Design review of a minibinder for propionyl-CoA carboxylase

The target was propionyl-CoA carboxylase from a Gemmatimonadota bacterium, possibly a single domain of it.

Target sequence: MRYHVTVGDATFEVEIDAGEVLIDGASIAVGGLEAAGDDVYSLLVDGESHTILAERGGSGGWSLQTRGRVHQAEVLDDRTKLMRDMNSSGSVAKGPAPVRAPMPGLVVKVEVEEGDCVEAGRGLLVVEAMKMENELKAAVAGRVGTIHVVPGQTVEKDEVLMDMLPPE

Starting binder: GPKSFNEFLREFLEKNKGNPDAKEQFLAMLIALLMAKFEEVFEDFKKRGKSFSNDKEEFREALKKALGGSEIPDKVLEQMFRYHLRNR

Co-folded model of the target and the binder:
Amino acid sequence: MRYHVTVGDATFEVEIDAGEVLIDGASIAVGGLEAAGDDVYSLLVDGESHTILAERGGSGGWSLQTRGRVHQAEVLDDRTKLMRDMNSSGSVAKGPAPVRAPMPGLVVKVEVEEGDCVEAGRGLLVVEAMKMENELKAAVAGRVGTIHVVPGQTVEKDEVLMDMLPPE
Amino acid sequence: GPKSFNEFLREFLEKNKGNPDAKEQFLAMLIALLMAKFEEVFEDFKKRGKSFSNDKEEFREALKKALGGSEIPDKVLEQMFRYHLRNR
């Protein structure tokens, strides 16, 4: 499987196959990785320890701090990068919006499974809010992507409950 | 066989000698990849109702596969796990 990792303006192509990791086509063995506590990791390079603080970034990427400098990183697989590039180019693969909770509530039931094809108006899940059950329905025809919730789970306003994909 | 980490890094830095940040960007890339792969396995386990503490060996094997068979030290796994619990 191939990944595209960006760090600032640098880009790396990483391929992960059984038994090896390839970075820009070269197989490497990474050693000297240690936990330094407090979300800090250590890599040993030429007898010298390099420490990196790793945190989730605000845009779904990673914020990595080393030697007082912060680097923004993003990790995309080949499929996700391709779909992003297609969408950025005025893509035809624009999918329906994810299903989001309209208000805080409790998931009562999920009426579909991942991969189901649905038509507009098909019931997707039921959320109890303000002592009422609210059935959330498909706004357009599509296919159910990842379902992020289960019955009995509490949810917040605008929380993504379910991804939606284009029909077929 | 595979190049040693230091050998690869030296060749990488030579190819990128116009970029004074290349070394730090490369090391950051490795940690970013590790964190992203850990998060993928962690979220999959969470969705299946599994936990790191109860299913640790299965988690280690899943992460090992996700990293091309690479082993991750236990203290690294524990630190990443604590991070994701605090932030999820």

All structures and binding outcomes here were predicted by a model, and none was measured in an experiment.

Trial 1 made Leu9Ile in the binder's first helix, where leucine rested against target Val45. The model rated this design more likely to bind, and it became the reference, the base for further changes. Isoleucine also touched Val45, so the gain may have come from binder Phe5, which newly reached target Ile28, Val30 and Gly31.

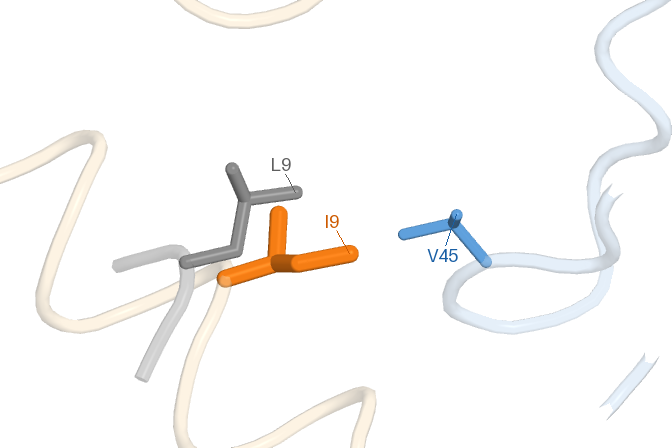
Leu9Ile beside target Val45, with the old side chain gray, the new one orange and the target blue. These views use one predicted model apiece and draw its polar contacts as dashes; some don't hold up in repeat predictions, and the text doesn't count them.

Trial 2 made Ala28Leu/Leu30Tyr in helix 2. Alanine had touched target Leu64, while leucine only grazed Ile23, Val30 and Leu43. Predicted binding became more likely, and both changes were kept. Leu28 spread across target Val7, Ile52, Leu64 and His71, and Tyr30 lay against Leu43 and hydrogen-bonded to the Gly31 backbone. Fuller hydrophobic packing, the new bond or both could explain the gain.

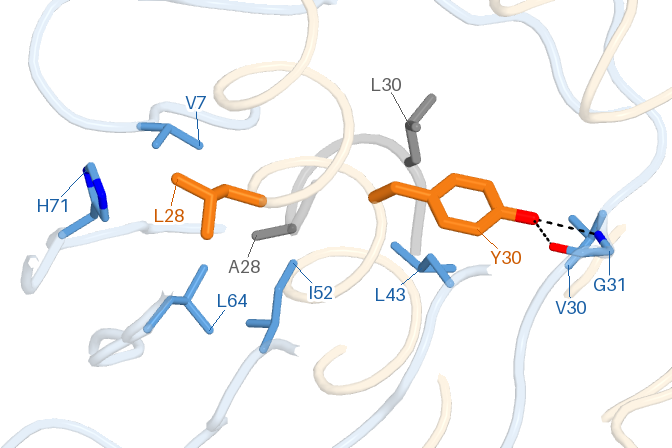
Ala28Leu/Leu30Tyr with target Val7, Gly31, Leu43, Ile52, Leu64 and His71.

Trial 3, Phe8Glu/Lys37Met, replaced a ring lying on target Ile23 and the Ala26 to Ile28 loop, and a lysine hydrogen-bonded to Tyr3. The design was less likely to bind, by the model, and was dropped. Glu8 bonded to the target's loop backbone but left Ile23, and Met37 lost the Tyr3 bond. Either loss may have mattered.

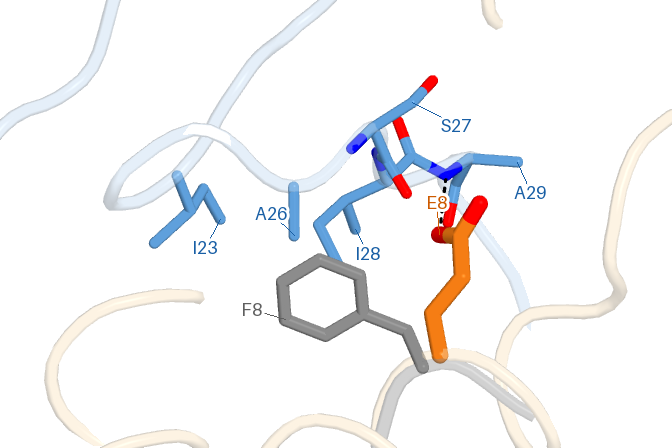
Phe8Glu near target Ile23, Ile28 and Ala29.

Trial 4 combined Leu33Trp/Lys64Arg/Tyr83Asp. Leucine had touched target Val14, lysine had no lasting contact, and tyrosine met Asp39, Glu55 and the Arg56 backbone. The model judged binding more likely, making this the reference. Trp33 covered target Tyr3, Val5, Val14, Ile16, Val21 and Val30, a hydrophobic patch suited to a broad ring. Asp83 hydrogen-bonded to target Tyr41 and the Asp39 backbone despite nearby negative charges, while Arg64 found no steady partner. Both new sets of contacts plausibly helped.

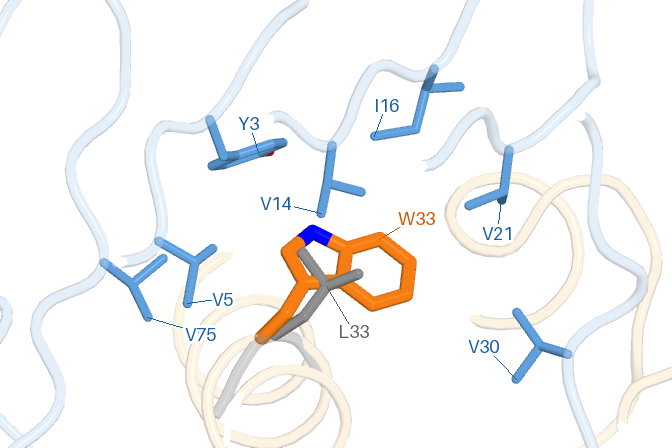
Leu33Trp among target Tyr3, Val5, Val14, Ile16, Val21 and Val30.

Trial 5, Trp33Met/Arg86Lys, altered that tryptophan and an arginine salt-bridged to target Asp38 and Asp39. Binding was predicted to be less likely, so the reference stood. Met33 reached only target Val14, Ile16 and Val21, and Lys86 paired only with Asp39, suggesting that the smaller side chains covered too little.

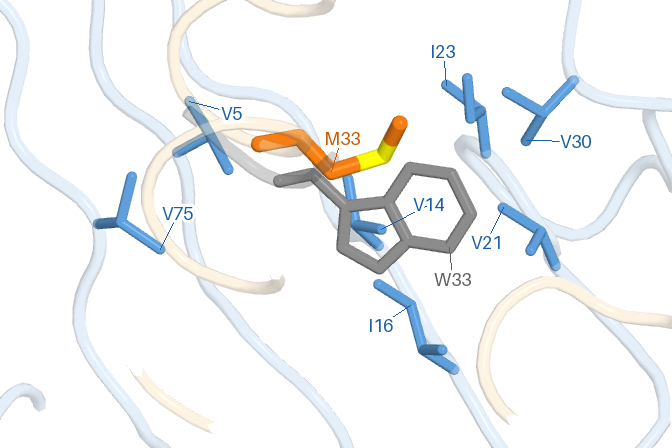
Trp33Met near target Val14, Ile16 and Val21.

Trial 6 made Phe8Tyr/Leu67Phe/Gln79Trp. Phenylalanine had lain by target Ile23 and leucine on Val30, while glutamine bonded to the backbone of Ala36, Gly37 and Val40. The model found the variant less likely to bind, and it was set aside. Tyr8 and Phe67 retained similar packing, but Trp79 touched only target Ala36. Losing glutamine's hydrogen bonds was one plausible cause.

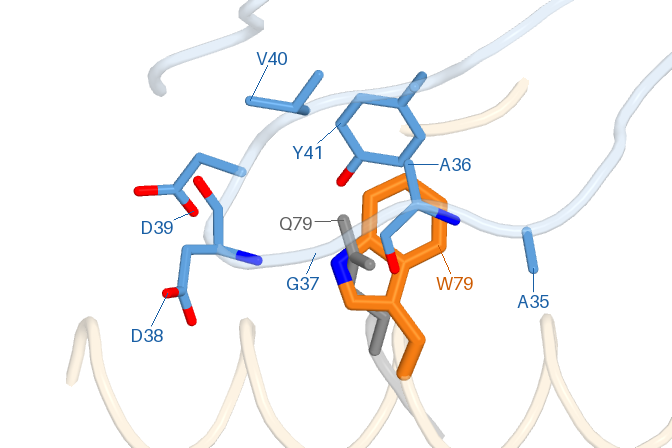
Gln79Trp along target Ala35 to Tyr41.

Trial 7 tested Met35Phe, where methionine touched target Tyr41 and Trp62. The predicted chance of binding was about the same, and methionine stayed. Phe35 kept those partners and added target Ala54, so either hydrophobic side chain seemed adequate.

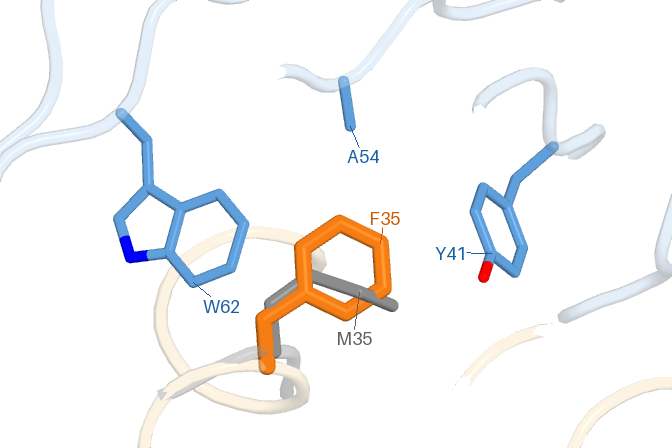
Met35Phe with target Tyr41, Ala54 and Trp62.

Trial 8 made Lys23Asn/Lys37Glu/Glu40Ala. Lys23 had met target Val45 and His50 and salt-bridged to Glu48, while the others bonded to Tyr3. By the model, binding was about as likely as before, and the reference remained. Asn23 and Ala40 hardly reached the target, though Glu37 still bonded to Tyr3. The lost contacts appeared dispensable in this combination.

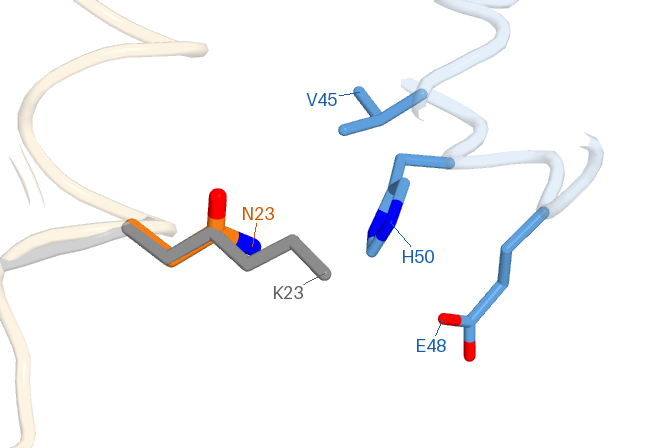
Lys23Asn near target Val45, Glu48 and His50.

Trial 9, Leu27His, changed a residue resting on target Leu43, Val45 and His50. It left the design about equally likely to bind in the model and was not adopted. Histidine still met target Leu43 and His50, which perhaps sufficed.

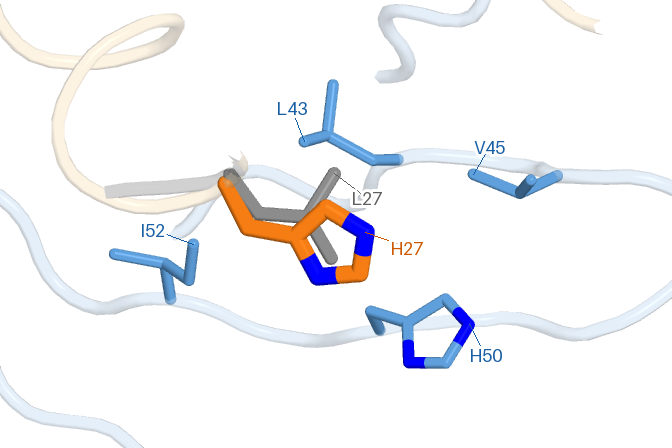
Leu27His beside target Leu43, Val45 and His50.

Trial 10 made Met29Lys/Ile31Phe/Gln79Phe. Methionine had contacted target Val5, Phe12 and Ile23, isoleucine Leu43 and Ile52, and glutamine the backbone around Gly37. The model rated the design far less likely to bind, and it was discarded. The binder shifted, with Phe31 on target Val7, Ile52, Leu64 and Thr66, and Phe79 lacking a steady partner. Lys29 brought a charge against target Phe12 and Ile23. That mismatch, extra bulk and lost hydrogen bonds could each have contributed.

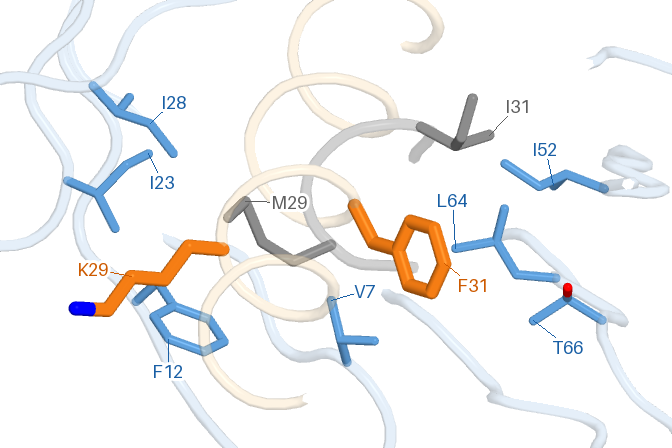
Met29Lys/Ile31Phe with target Val7, Phe12, Ile23, Ile52 and Leu64.

Trial 11 introduced Tyr30His/Ala32Gly/Arg86Glu. Tyrosine had engaged target Gly31 and Leu43, alanine Trp62, and arginine Asp38 and Asp39. Predicted binding became far less likely, and nothing was kept. His30 held the bond to target Gly31 but lost Leu43, Gly32 merely brushed Trp62, and Glu86 formed no salt bridges. Glycine may also have loosened the helix, and the target's acidic loop probably repelled glutamate.

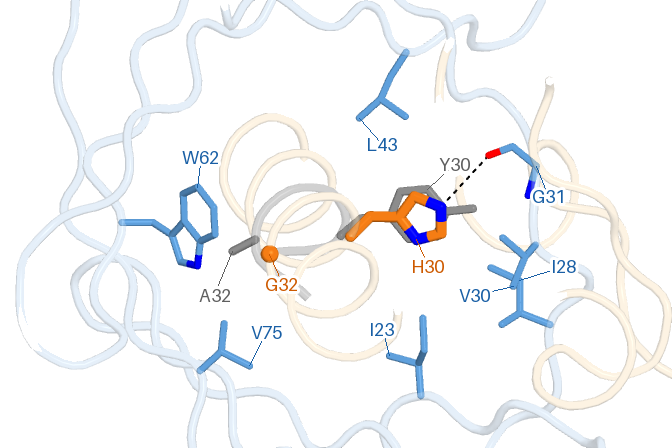
Tyr30His/Ala32Gly near target Gly31, Leu43 and Trp62.

Trial 12 made Pro2Leu/Phe5Pro/Glu39His. Proline had rested on target Ser27 to Ala29, phenylalanine on Gly31, Gly32, Leu43 and Val45, and glutamate on Arg56 and Trp62. Less likely to bind by the model, this variant was dropped. Leu2 kept only target Ala29 and Pro5 only Gly31, while His39 traded an Arg56 salt bridge for a hydrogen bond. Sparser packing was a probable cost.

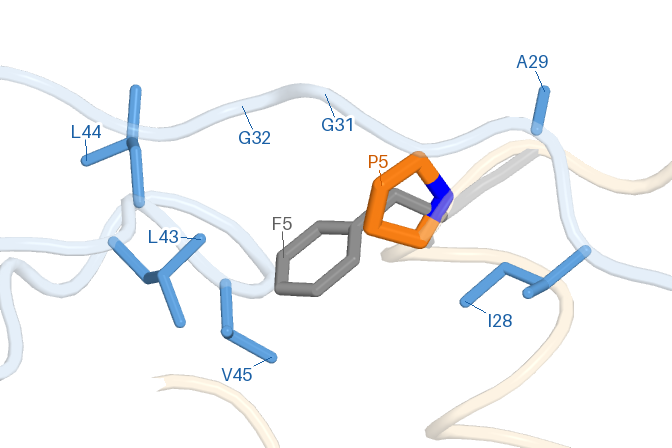
Phe5Pro beside target Gly31, Gly32, Leu43 and Val45.

Trial 13, Tyr30Leu/Glu40Leu, replaced residues hydrogen-bonded to target Gly31 and Tyr3, respectively. The model considered binding less likely, leaving the reference in place. Leu30 touched target Val30 and Leu43, and Leu40 touched Tyr3, both without hydrogen bonds. Since trial 8 had tolerated losing binder Glu40, the tyrosine seemed the costlier loss.

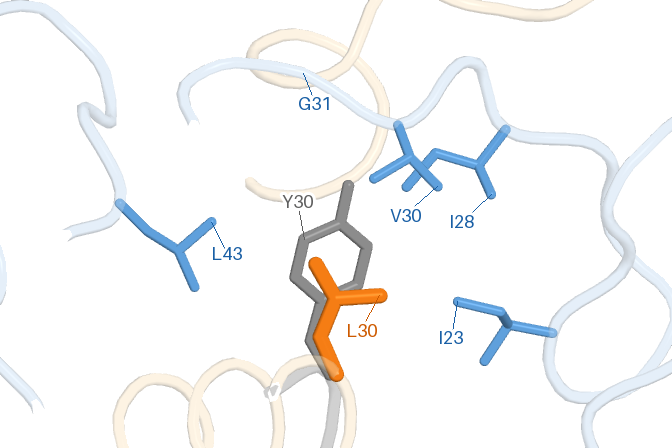
Tyr30Leu with target Val30, Gly31 and Leu43.

Trial 14 combined Phe8Trp/Glu24His/Tyr30Leu, at positions whose target partners included Ile23, Thr66 and Gly31, respectively. The result was predicted to be less likely to bind and was not kept. Trp8 bonded to the backbone of target Ala26 and Ser27, and His24 to Arg67. These additions may not have offset losing the tyrosine's bond and the loop contacts of binder Pro2.

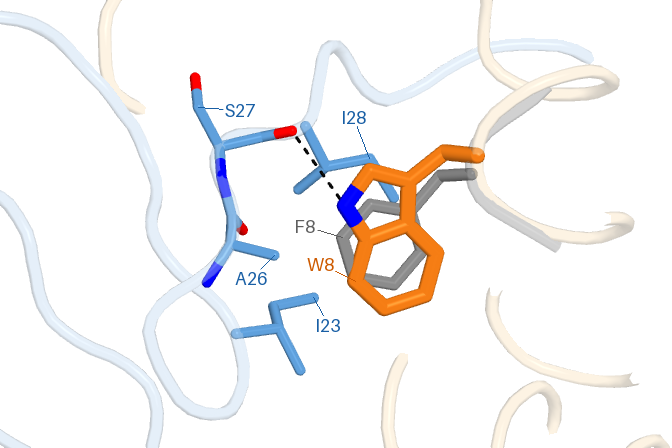
Phe8Trp near target Ile23, Ala26, Ser27 and Ile28.

Trial 15 made Leu28Arg/Trp33Val, where leucine had covered the patch around target Ile52 and Leu64, and tryptophan the one around Val14. Binding was far less likely, by the model, and the reference held. The binder moved, Arg28 kept only target Leu64, and Val33 had no lasting contact. Adding charge at one hydrophobic patch while withdrawing bulk from the other probably unseated helix 2.

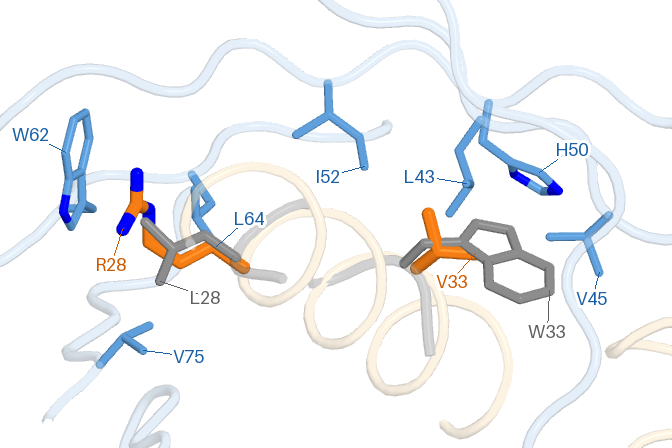
Leu28Arg/Trp33Val near target Ile52, Trp62 and Leu64, with the old binder overlaid on the new pose.

Trial 16, Phe26Trp/Glu40Gln, changed a ring on target Ile23 and a glutamate bonded to Tyr3. The modelled likelihood of binding hardly moved, and neither change was adopted. Gln40 preserved the bond, and Trp26 added target Phe12 and Ile28, perhaps offset by binder Trp33 leaving target Val5 and Ile16.

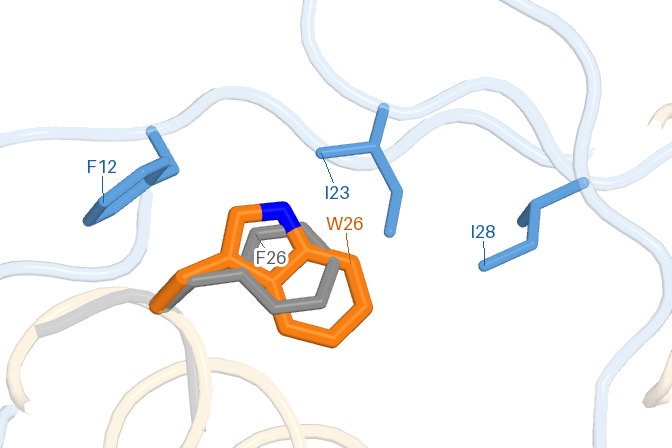
Phe26Trp with target Phe12, Ile23 and Ile28.

Trial 17 made Phe5Met/Phe26Val/Ile31Thr. Phe5 had spanned target Gly31, Gly32, Leu43 and Val45, Phe26 had touched Ile23, and Ile31 had met Leu43 and Ile52. The design came out less likely to bind in the model and was rejected. Met5 switched to target Ile23 and Val26 to target Phe12, while Thr31 kept only Ile52. Reduced hydrophobic cover around target Leu43 was a possible reason.

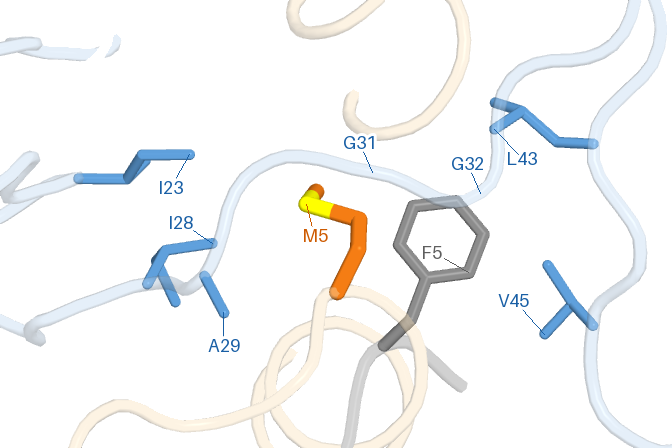
Phe5Met near target Ile23, Gly31, Leu43 and Val45.

Trial 18 made Leu67Met/Ser70Thr/Asp83Phe. Leucine and serine had touched target Val30, and aspartate had bonded to Asp39 and Tyr41. The model rated binding less likely, so the reference stayed. Thr70 behaved like serine, Met67 made only glancing contact, and Phe83 lay on target Asp39, Glu55, Arg56 and Trp62. That packing may not have repaid the polar contacts lost at binder positions 83, 86 and 87.

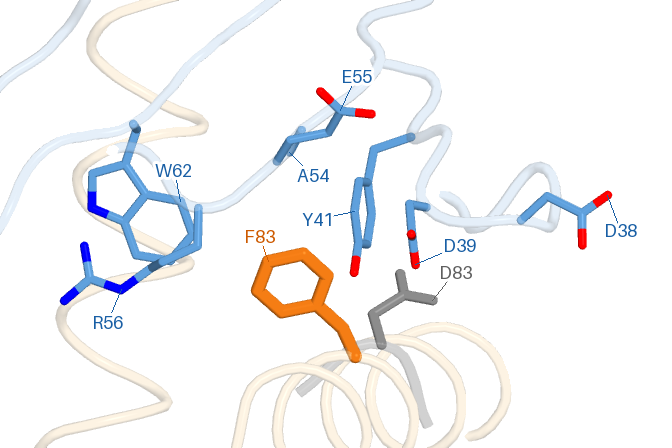
Asp83Phe among target Asp39, Tyr41, Glu55, Arg56 and Trp62.

The best design came from trial 4 and carried Leu9Ile/Ala28Leu/Leu30Tyr/Leu33Trp/Lys64Arg/Tyr83Asp. By the model, it was far more likely to bind than the starting binder.

Final binder: GPKSFNEFIREFLEKNKGNPDAKEQFLLMYIAWLMAKFEEVFEDFKKRGKSFSNDKEEFREALRKALGGSEIPDKVLEQMFRDHLRNR

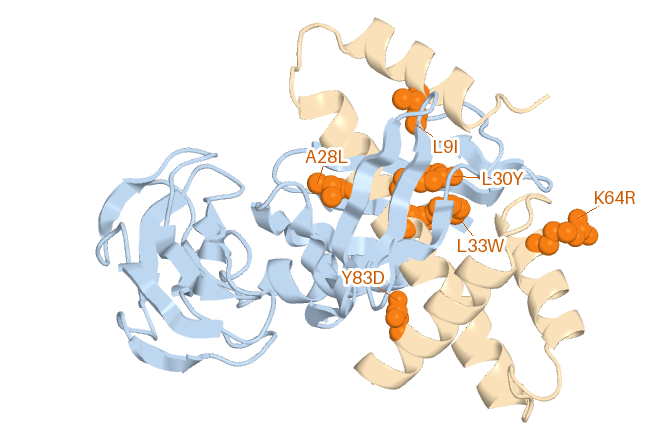
The final complex, with the target pale blue, the binder pale orange and side chains changed from the start as orange spheres.

The predictions favored a binder whose second helix covered the target's hydrophobic strands with Leu28, Met29, Ile31, Ala32 and a broad Trp33, while Tyr30 supplied both packing and a bond to the target backbone. They preferred Phe5, Phe8 and Ile9 in binder helix 1. In helix 4 they favored polar partners for the target's Ala36 to Tyr41 stretch, namely hydrogen-bonding Gln79 and Asp83 and a positive Arg86. Binder positions 23, 26, 27, 35, 37 and 40 each tolerated a substitution. Most changes came in groups, so individual roles remained inferences. Within that limit, the predictions argued against shrinking binder residues 5, 30, 32 or 33, placing charges at 8, 28 or 29, putting aromatic rings at 79 or 83, and making 86 acidic.